Nanobody variants against a YlxR family protein from Rothia

The starting design is a 119-residue nanobody, and modelling cannot say with confidence how it sits on its target, a YlxR family protein from Rothia. Every structure and binding outcome here is computed rather than measured.

Target sequence: MRTCVGCRATEPAQVLTRVALQTVEGSTPAAVFDEQRTLGGRGAWIHPGKDCLDKALKKGAFNRAFRTRVTTDQLVIKT

Starting design: QLQLVESGGGLVQAGGSLRLSCTASGRASRMGWFRQGPGKEREFVALIIWSDGSTYYADSVKGRFTISRDNAKNTLYLQMNSLKSEDTAVYYCAAFNPGYPGYMTYIYWGKGTRVTVSS

A model of the two together, with the target as the first chain:
Amino acid sequence: MRTCVGCRATEPAQVLTRVALQTVEGSTPAAVFDEQRTLGGRGAWIHPGKDCLDKALKKGAFNRAFRTRVTTDQLVIKT
Amino acid sequence: QLQLVESGGGLVQAGGSLRLSCTASGRASRMGWFRQGPGKEREFVALIIWSDGSTYYADSVKGRFTISRDNAKNTLYLQMNSLKSEDTAVYYCAAFNPGYPGYMTYIYWGKGTRVTVSS
């Protein structure tokens, strides 16, 4: 069971999308979707779709989940 | 676009049973059922992993509901037994497409089918 950082509901991890940090030397870490769960480190979980992502971005949920400032510009829904 | 068509909702007495169906127009990596009761947010009910058939349930429905699939027909089922008034909701079929690294899993939703459990 994992908690969605957008809406705070608790779900089986299989219902949620994992977000992980991708670090680049000398740069602020970037939060990225890790659907296949291949990236190491601390994870945050979120319902797929725009509603929970928008809630999480509005309230700075990824900064809290990762305990550091992160960029979120790569967390986009591709059409 | 992936299209989902639910059917099988209706009025049923408490203790009764109902079977929901959802036909998908294409493939999905995971499919499941969510529900939204009066005055409540949409909540998870059940999920199946399409490739291996693994199933997951919300605690409130474990032992009463069974999710299953017909792979040949791209059809998802929810067998609901021992229904309670608390199960009254619009039930939504959902399909999850796999994401690539860096992309979010996309969710497709059906229009929903209403289930009303009378006491």

Residues are numbered sequentially along each chain, without an antibody numbering scheme. Each mutant is built from and compared with the working design, the best one so far.

How does binding shift, if at all, with binder tyrosine 56 to arginine? Prediction: it shifts downward. This swap puts a positive charge in place of an aromatic ring at the edge of the second binding loop, CDR2. Neither version has a reliable placement, so contacts cannot explain the loss. Tyr56 stays.

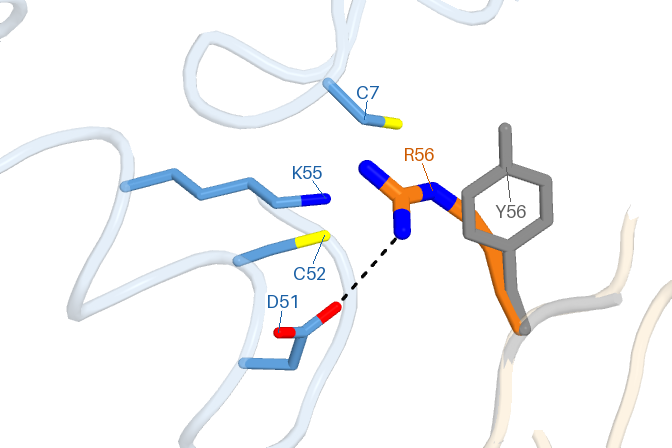
Tyrosine 56 to arginine near target Cys7, Asp51, Cys52 and Lys55, with the old binder laid onto the new pose (old side chain gray, new one orange, target residues blue). In every panel, a dashed line is a polar contact in that particular model; the text goes by what most predictions agree on, which may be fewer bonds.

Does arginine 30 to threonine strengthen the binder's hold? Prediction: no, binding gets weaker. A long, charged side chain in CDR1 becomes short and neutral. Both poses are again uncertain, leaving the cause open, and Arg30 is kept.

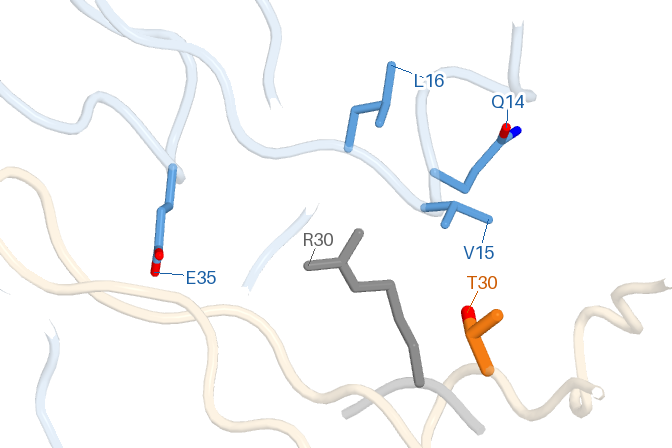
Arginine 30 to threonine, with target Gln14, Val15, Leu16 and Glu35.

What is the likely effect of phenylalanine 96 to isoleucine? Prediction: a large gain in binding. The previously unsettled binder now takes a well-defined pose, with Ile96, at the base of CDR3, against target Pro48. A smaller, branched hydrophobic side chain may fit there more easily than a ring. This mutant becomes the working design.

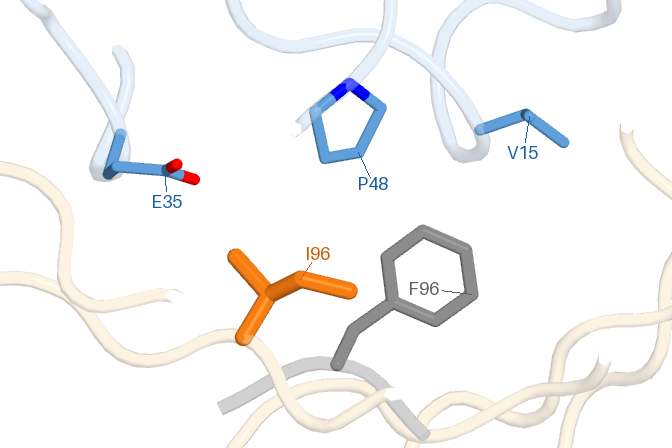
Phenylalanine 96 to isoleucine, with target Val15, Glu35 and Pro48.

Suppose we swap arginine 30 to lysine. Does binding drop? Prediction: yes, sharply. Arg30 hydrogen-bonds to target Thr17 and the backbone of Gln14 and Leu16, and forms a salt bridge with Glu35. Lysine keeps the charge, yet the pose becomes uncertain, suggesting that arginine's broad array of hydrogen-bond donors matters too. Arg30 stays.

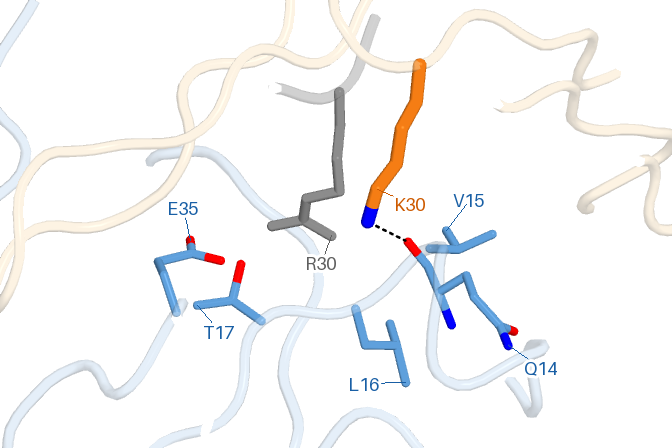
Arginine 30 to lysine, with target Gln14, Leu16, Thr17 and Glu35.

What do tyrosine 56 to arginine and tyrosine 106 to arginine do to affinity? Prediction: they lower it greatly. Tyr56 rests on target Pro12, Gln14 and Val15, and Tyr106, in CDR3, on target Lys78. The mutant cannot be placed reliably and is dropped. Lost ring packing or repulsion from Lys78 could contribute, but neither swap can be singled out.

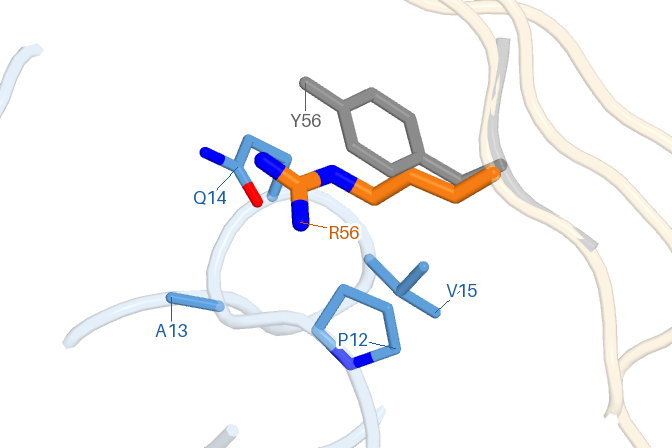
Tyrosine 56 to arginine, laid onto the earlier pose beside target Pro12, Gln14 and Val15.

Which way, if any, does binding move with threonine 105 to arginine and tyrosine 108 to arginine? Prediction: far downward. In CDR3, Thr105 sits among target Phe33, Glu35 and Ile77 and hydrogen-bonds to Glu35, while Tyr108 touches target Thr79. Arginine may be too long and polar for the partly hydrophobic site at 105, though the mutant gives no dependable pose to check. Neither swap is kept.

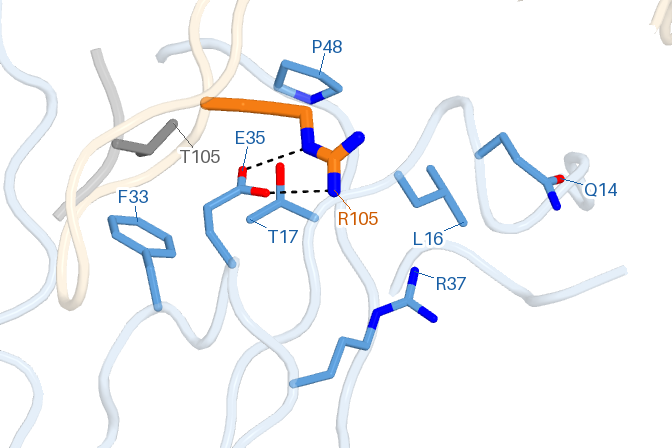
Threonine 105 to arginine, with target Thr17, Phe33, Glu35, Arg37 and Pro48.

Does isoleucine 107 to glutamate tighten the binder's grip? Prediction: no, binding gets much weaker. Ile107 lies against target Pro48 and Ile77, and its backbone pairs with that of target Lys78. With glutamate the placement is doubtful, perhaps because this design cannot accommodate a charge beside those nonpolar residues. The working design is unchanged.

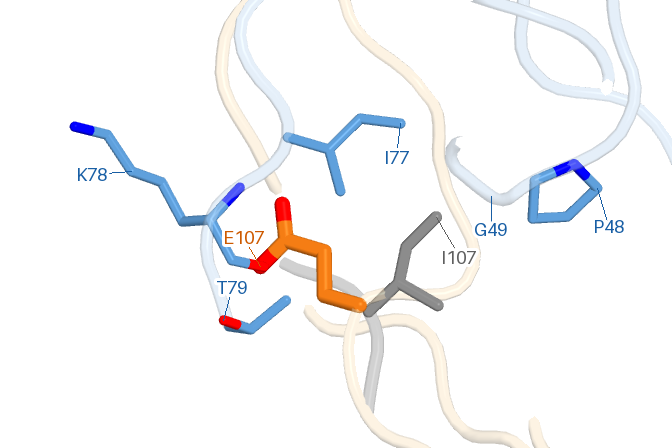
Isoleucine 107 to glutamate, laid onto the earlier pose near target Pro48, Gly49, Ile77 and Lys78.

What is likely to follow from tyrosine 108 to asparagine? Prediction: a large loss in binding. Tyr108 leans on Thr79, the target's last residue, and with the smaller amide no clear pose emerges. This design may depend on that ring contact, so the swap is set aside.

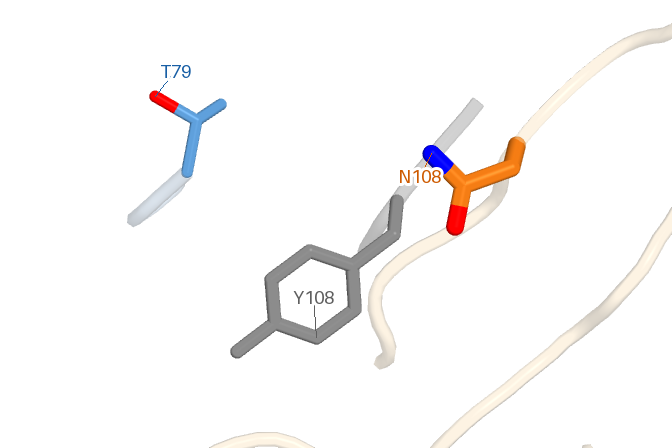
Tyrosine 108 to asparagine, with target Thr79.

Assume tyrosine 106 to histidine is introduced. Does binding fall? Prediction: yes, steeply. Tyr106 lies along target Lys78, and the histidine mutant has no trustworthy placement. The smaller ring may be a poorer partner for the lysine, though the contacts do not establish this. The swap is not kept.

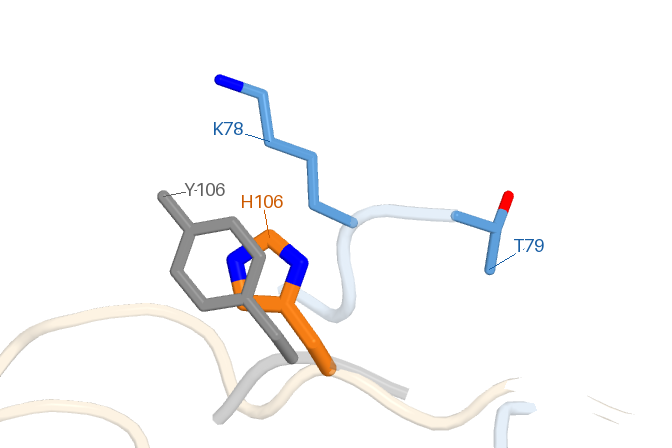
Tyrosine 106 to histidine, with target Lys78 and Thr79.

What does threonine 105 to tryptophan do to affinity? Prediction: it lowers it greatly. Trp105 gains contact with target Thr17 and Pro48 and a backbone hydrogen bond to Val76, but gives up Ile77 and the hydrogen bond to Glu35. Binder Arg30 also loses its bonds to target Leu16 and Thr17, and binder Phe34 leaves Pro48. The bulky ring seems to disturb its neighbours, and it is not carried forward.

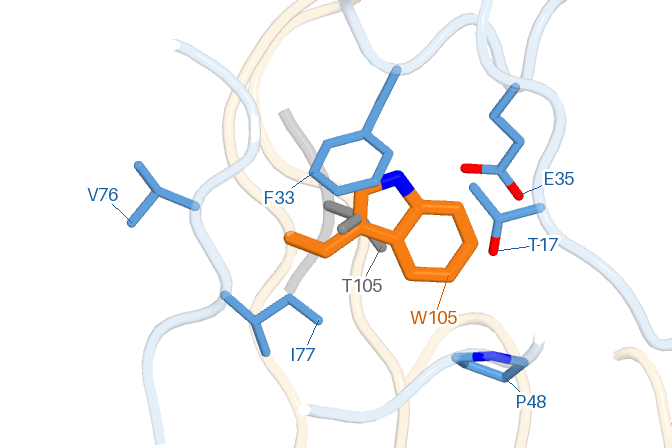
Threonine 105 to tryptophan, with target Thr17, Phe33, Glu35, Pro48 and Val76.

How does binding respond to threonine 105 to leucine with tyrosine 106 to glutamate? Prediction: it shifts upward. Leu105 makes the same trade of contacts as tryptophan, and binder Phe34 again leaves target Pro48, but binder Arg30 keeps its hydrogen bonds. Leucine may fill the site without crowding it. Glu106 still touches target Lys78, now with an opposite charge, so either swap could be helping. Both enter the working design.

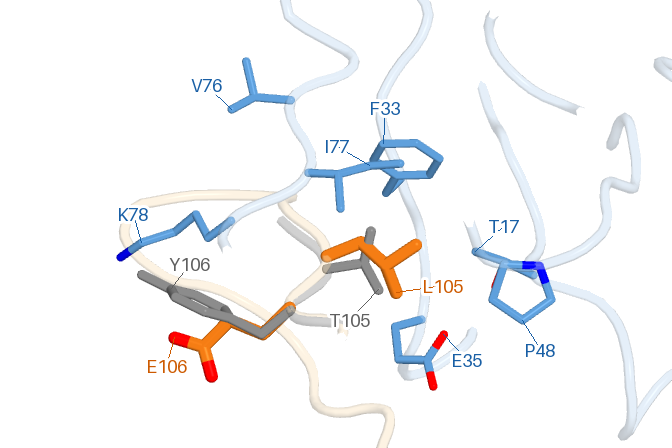
Threonine 105 to leucine and tyrosine 106 to glutamate, with target Thr17, Phe33, Glu35 and Lys78.

Does tyrosine 108 to asparagine strengthen this working design's hold? Prediction: yes, it strengthens binding. Tyr108 presses on target Thr79, whereas Asn108 only grazes it, so the contacts do not explain the gain. The same swap was costly before positions 105 and 106 changed, which shows how much neighbours can matter. Asn108 is carried forward.

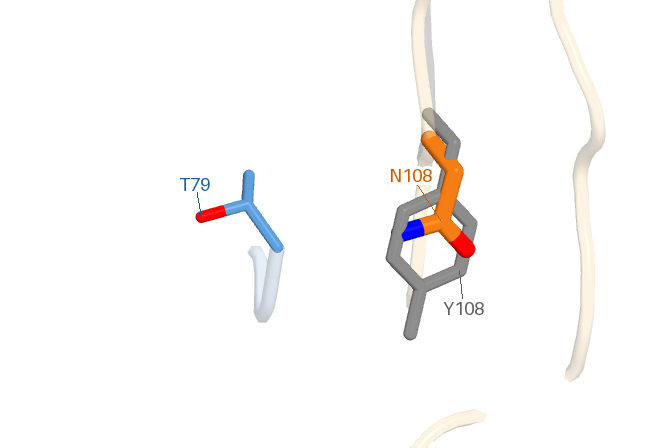
Tyrosine 108 to asparagine, beside target Thr79.

What is the likely effect of glutamate 106 to tyrosine with isoleucine 107 to glutamate? Prediction: a gain in binding. Tyr106 reaches target Thr79 as well as Lys78. Glu107 keeps isoleucine's contacts with target Pro48, Ile77 and Lys78 and adds a hydrogen bond to the backbone of Gly49, which may offset the cost of placing a charge here.

Elsewhere, binder Phe34 and Trp109 settle onto target Pro48, and binder Arg30 nears the like-charged target Arg37. Binder Leu47, Tyr100 and Met104 lose contacts with target Val15, Lys78 and Val76, respectively. Since Glu107 fared badly beside Tyr106 earlier, its value seems to depend on Leu105, Asn108 or both. The two swaps join the working design.

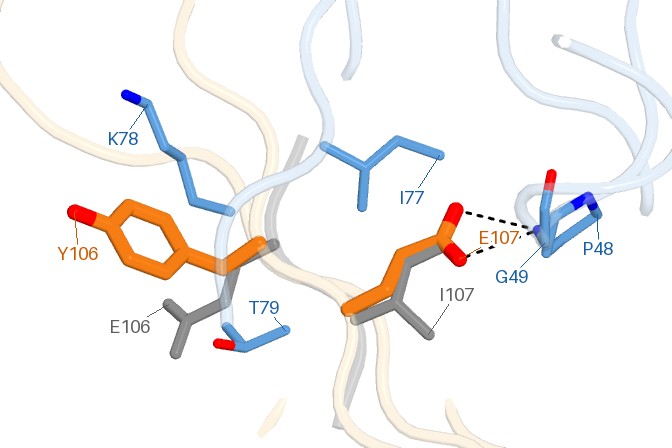
Glutamate 106 to tyrosine and isoleucine 107 to glutamate, with target Pro48, Gly49, Ile77, Lys78 and Thr79.

Suppose we swap proline 98 to arginine and leucine 105 to arginine. Does binding drop? Prediction: yes, by a wide margin. Pro98 meets target Glu35 and Gln36, and Leu105 meets target Thr17, Phe33 and Glu35. Despite that nearby acid, the mutant finds no convincing pose and is dropped. Lost loop rigidity, crowding or repulsion from target Arg37 could each play a part.

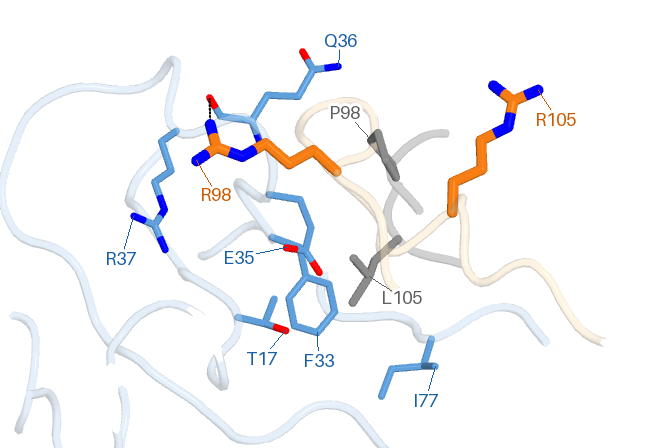
Proline 98 to arginine and leucine 105 to arginine, with target Phe33, Glu35, Gln36 and Arg37.

What do tyrosine 106 to phenylalanine and asparagine 108 to tyrosine do to affinity? Prediction: they lower it sharply. Tyr106 covers target Lys78 and Thr79, while Asn108 just brushes Thr79. Removing a hydroxyl at one position and restoring a ring at the other leaves the pose unresolved, and the contacts do not say which matters. Neither swap is kept.

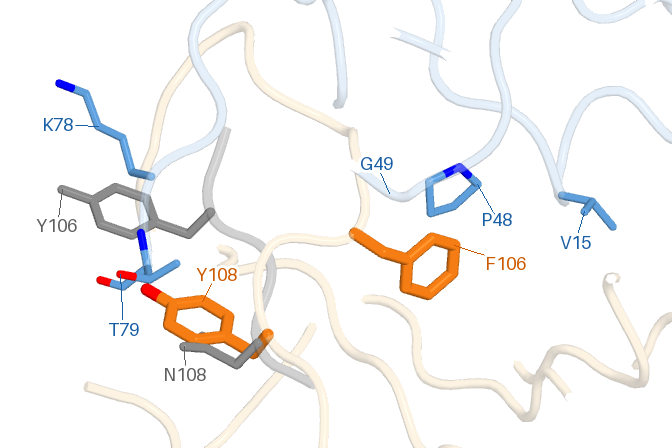
Tyrosine 106 to phenylalanine and asparagine 108 to tyrosine, laid onto the earlier pose near target Pro48, Lys78 and Thr79.

How does binding shift, if at all, with isoleucine 96 to lysine and tyrosine 103 to methionine? Prediction: far downward. Ile96 sits on target Pro48, and Tyr103, in CDR3, spans target Gln22, Val32 and Leu39. The mutant lacks a reliable placement, plausibly because one nonpolar contact gains a charge or the other loses its ring. The working design stands.

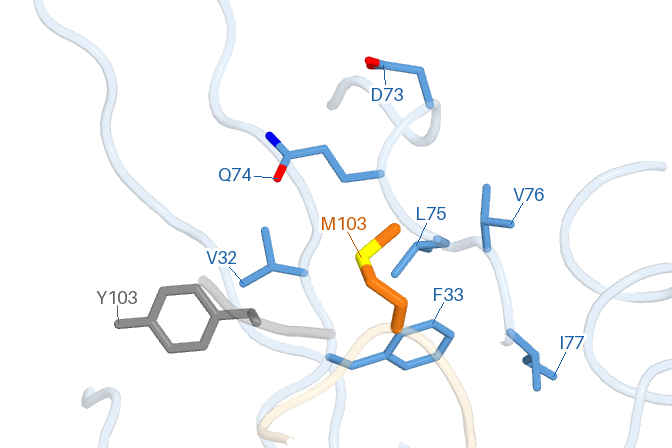
Tyrosine 103 to methionine, laid onto the earlier pose near target Val32, Phe33, Leu75 and Val76.

Do arginine 30 to tyrosine and glutamate 107 to valine strengthen the hold? Prediction: no, binding gets much weaker. Tyrosine cannot reproduce Arg30's salt bridge with target Glu35, and valine's side chain cannot hydrogen-bond to target Gly49 as Glu107 does. Either loss might account for the mutant's uncertain pose, and both swaps are discarded.

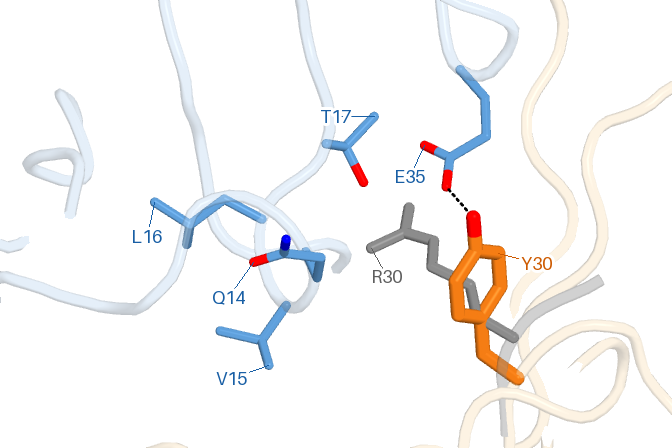
Arginine 30 to tyrosine, with target Gln14, Leu16, Thr17 and Glu35.

What should we expect from tyrosine 56 to methionine with methionine 104 to aspartate? Prediction: a large loss in binding. Met56 keeps target Pro12 but loses Gln14 and Val15. Asp104 forms a salt bridge with target Lys78, which Met104 hardly reaches. Binder Leu47 regains target Val15, while binder Tyr106 loses target Thr79. The new charge pair apparently cannot make up for the lost packing, though the swaps are not tested separately. Neither is kept.

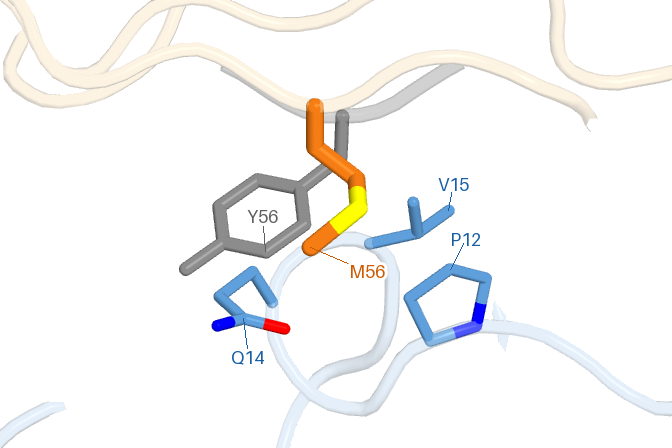
Tyrosine 56 to methionine, with target Pro12, Gln14 and Val15.

Assume arginine 30 to lysine and tyrosine 106 to arginine are introduced. Does binding fall? Prediction: yes, it falls. Lys30 keeps the salt bridge with target Glu35 and the bonds to the backbone of Gln14 and Leu16, but loses those to Val15 and Thr17. Arg106 stays on target Lys78 and trades packing against Thr79 for a hydrogen bond to its backbone. The thinner network at 30 may contribute, as may the like charges at 106. The working design is unchanged.

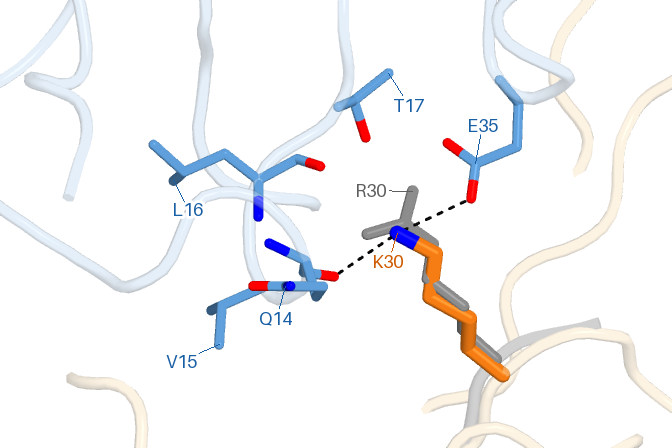
Arginine 30 to lysine, with target Gln14, Val15, Leu16, Thr17 and Glu35.

The best design overall carries phenylalanine 96 to isoleucine, threonine 105 to leucine, isoleucine 107 to glutamate and tyrosine 108 to asparagine. It is predicted to bind far better than the start, with a confidently modelled interface.

Final design: QLQLVESGGGLVQAGGSLRLSCTASGRASRMGWFRQGPGKEREFVALIIWSDGSTYYADSVKGRFTISRDNAKNTLYLQMNSLKSEDTAVYYCAAINPGYPGYMLYENWGKGTRVTVSS

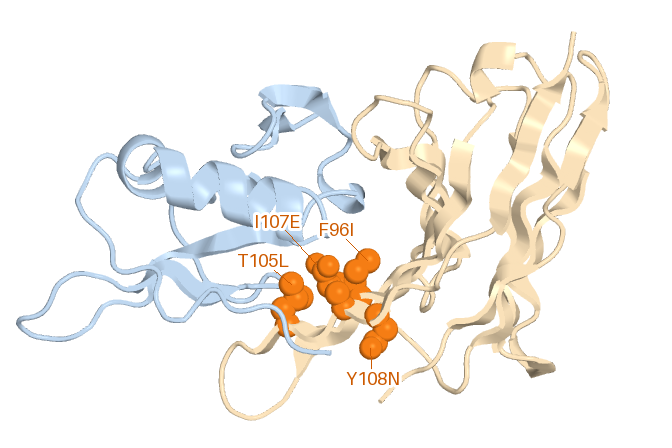
The whole final complex, with the target pale blue, the binder pale orange and the side chains that differ from the start as orange spheres.

The predictions favor a binder whose CDR3 backbone pairs with target Lys78 through positions 105 and 107, while Ile96, Phe34 and Trp109 gather around target Pro48. A compact hydrophobic side chain suits 96, and a medium one such as leucine suits 105, facing target Thr17, Phe33 and Glu35. Arginine is preferred at 30, where it links the target backbone from Gln14 to Leu16 with Thr17 and Glu35. Tyrosines at 56, 103 and 106 and proline at 98 supply further packing, though the evidence for 98 and 103 comes only from paired swaps.

Glutamate at 107 and asparagine at 108 are favored only after neighbouring positions change, so this stretch is best judged as a unit. The predictions argue against phenylalanine at 96, tryptophan at 105, histidine at 106 and replacing Arg30, even with lysine. They also discourage extra positive charge at 56 or in CDR3, since every mutant that adds it ranks below its working design.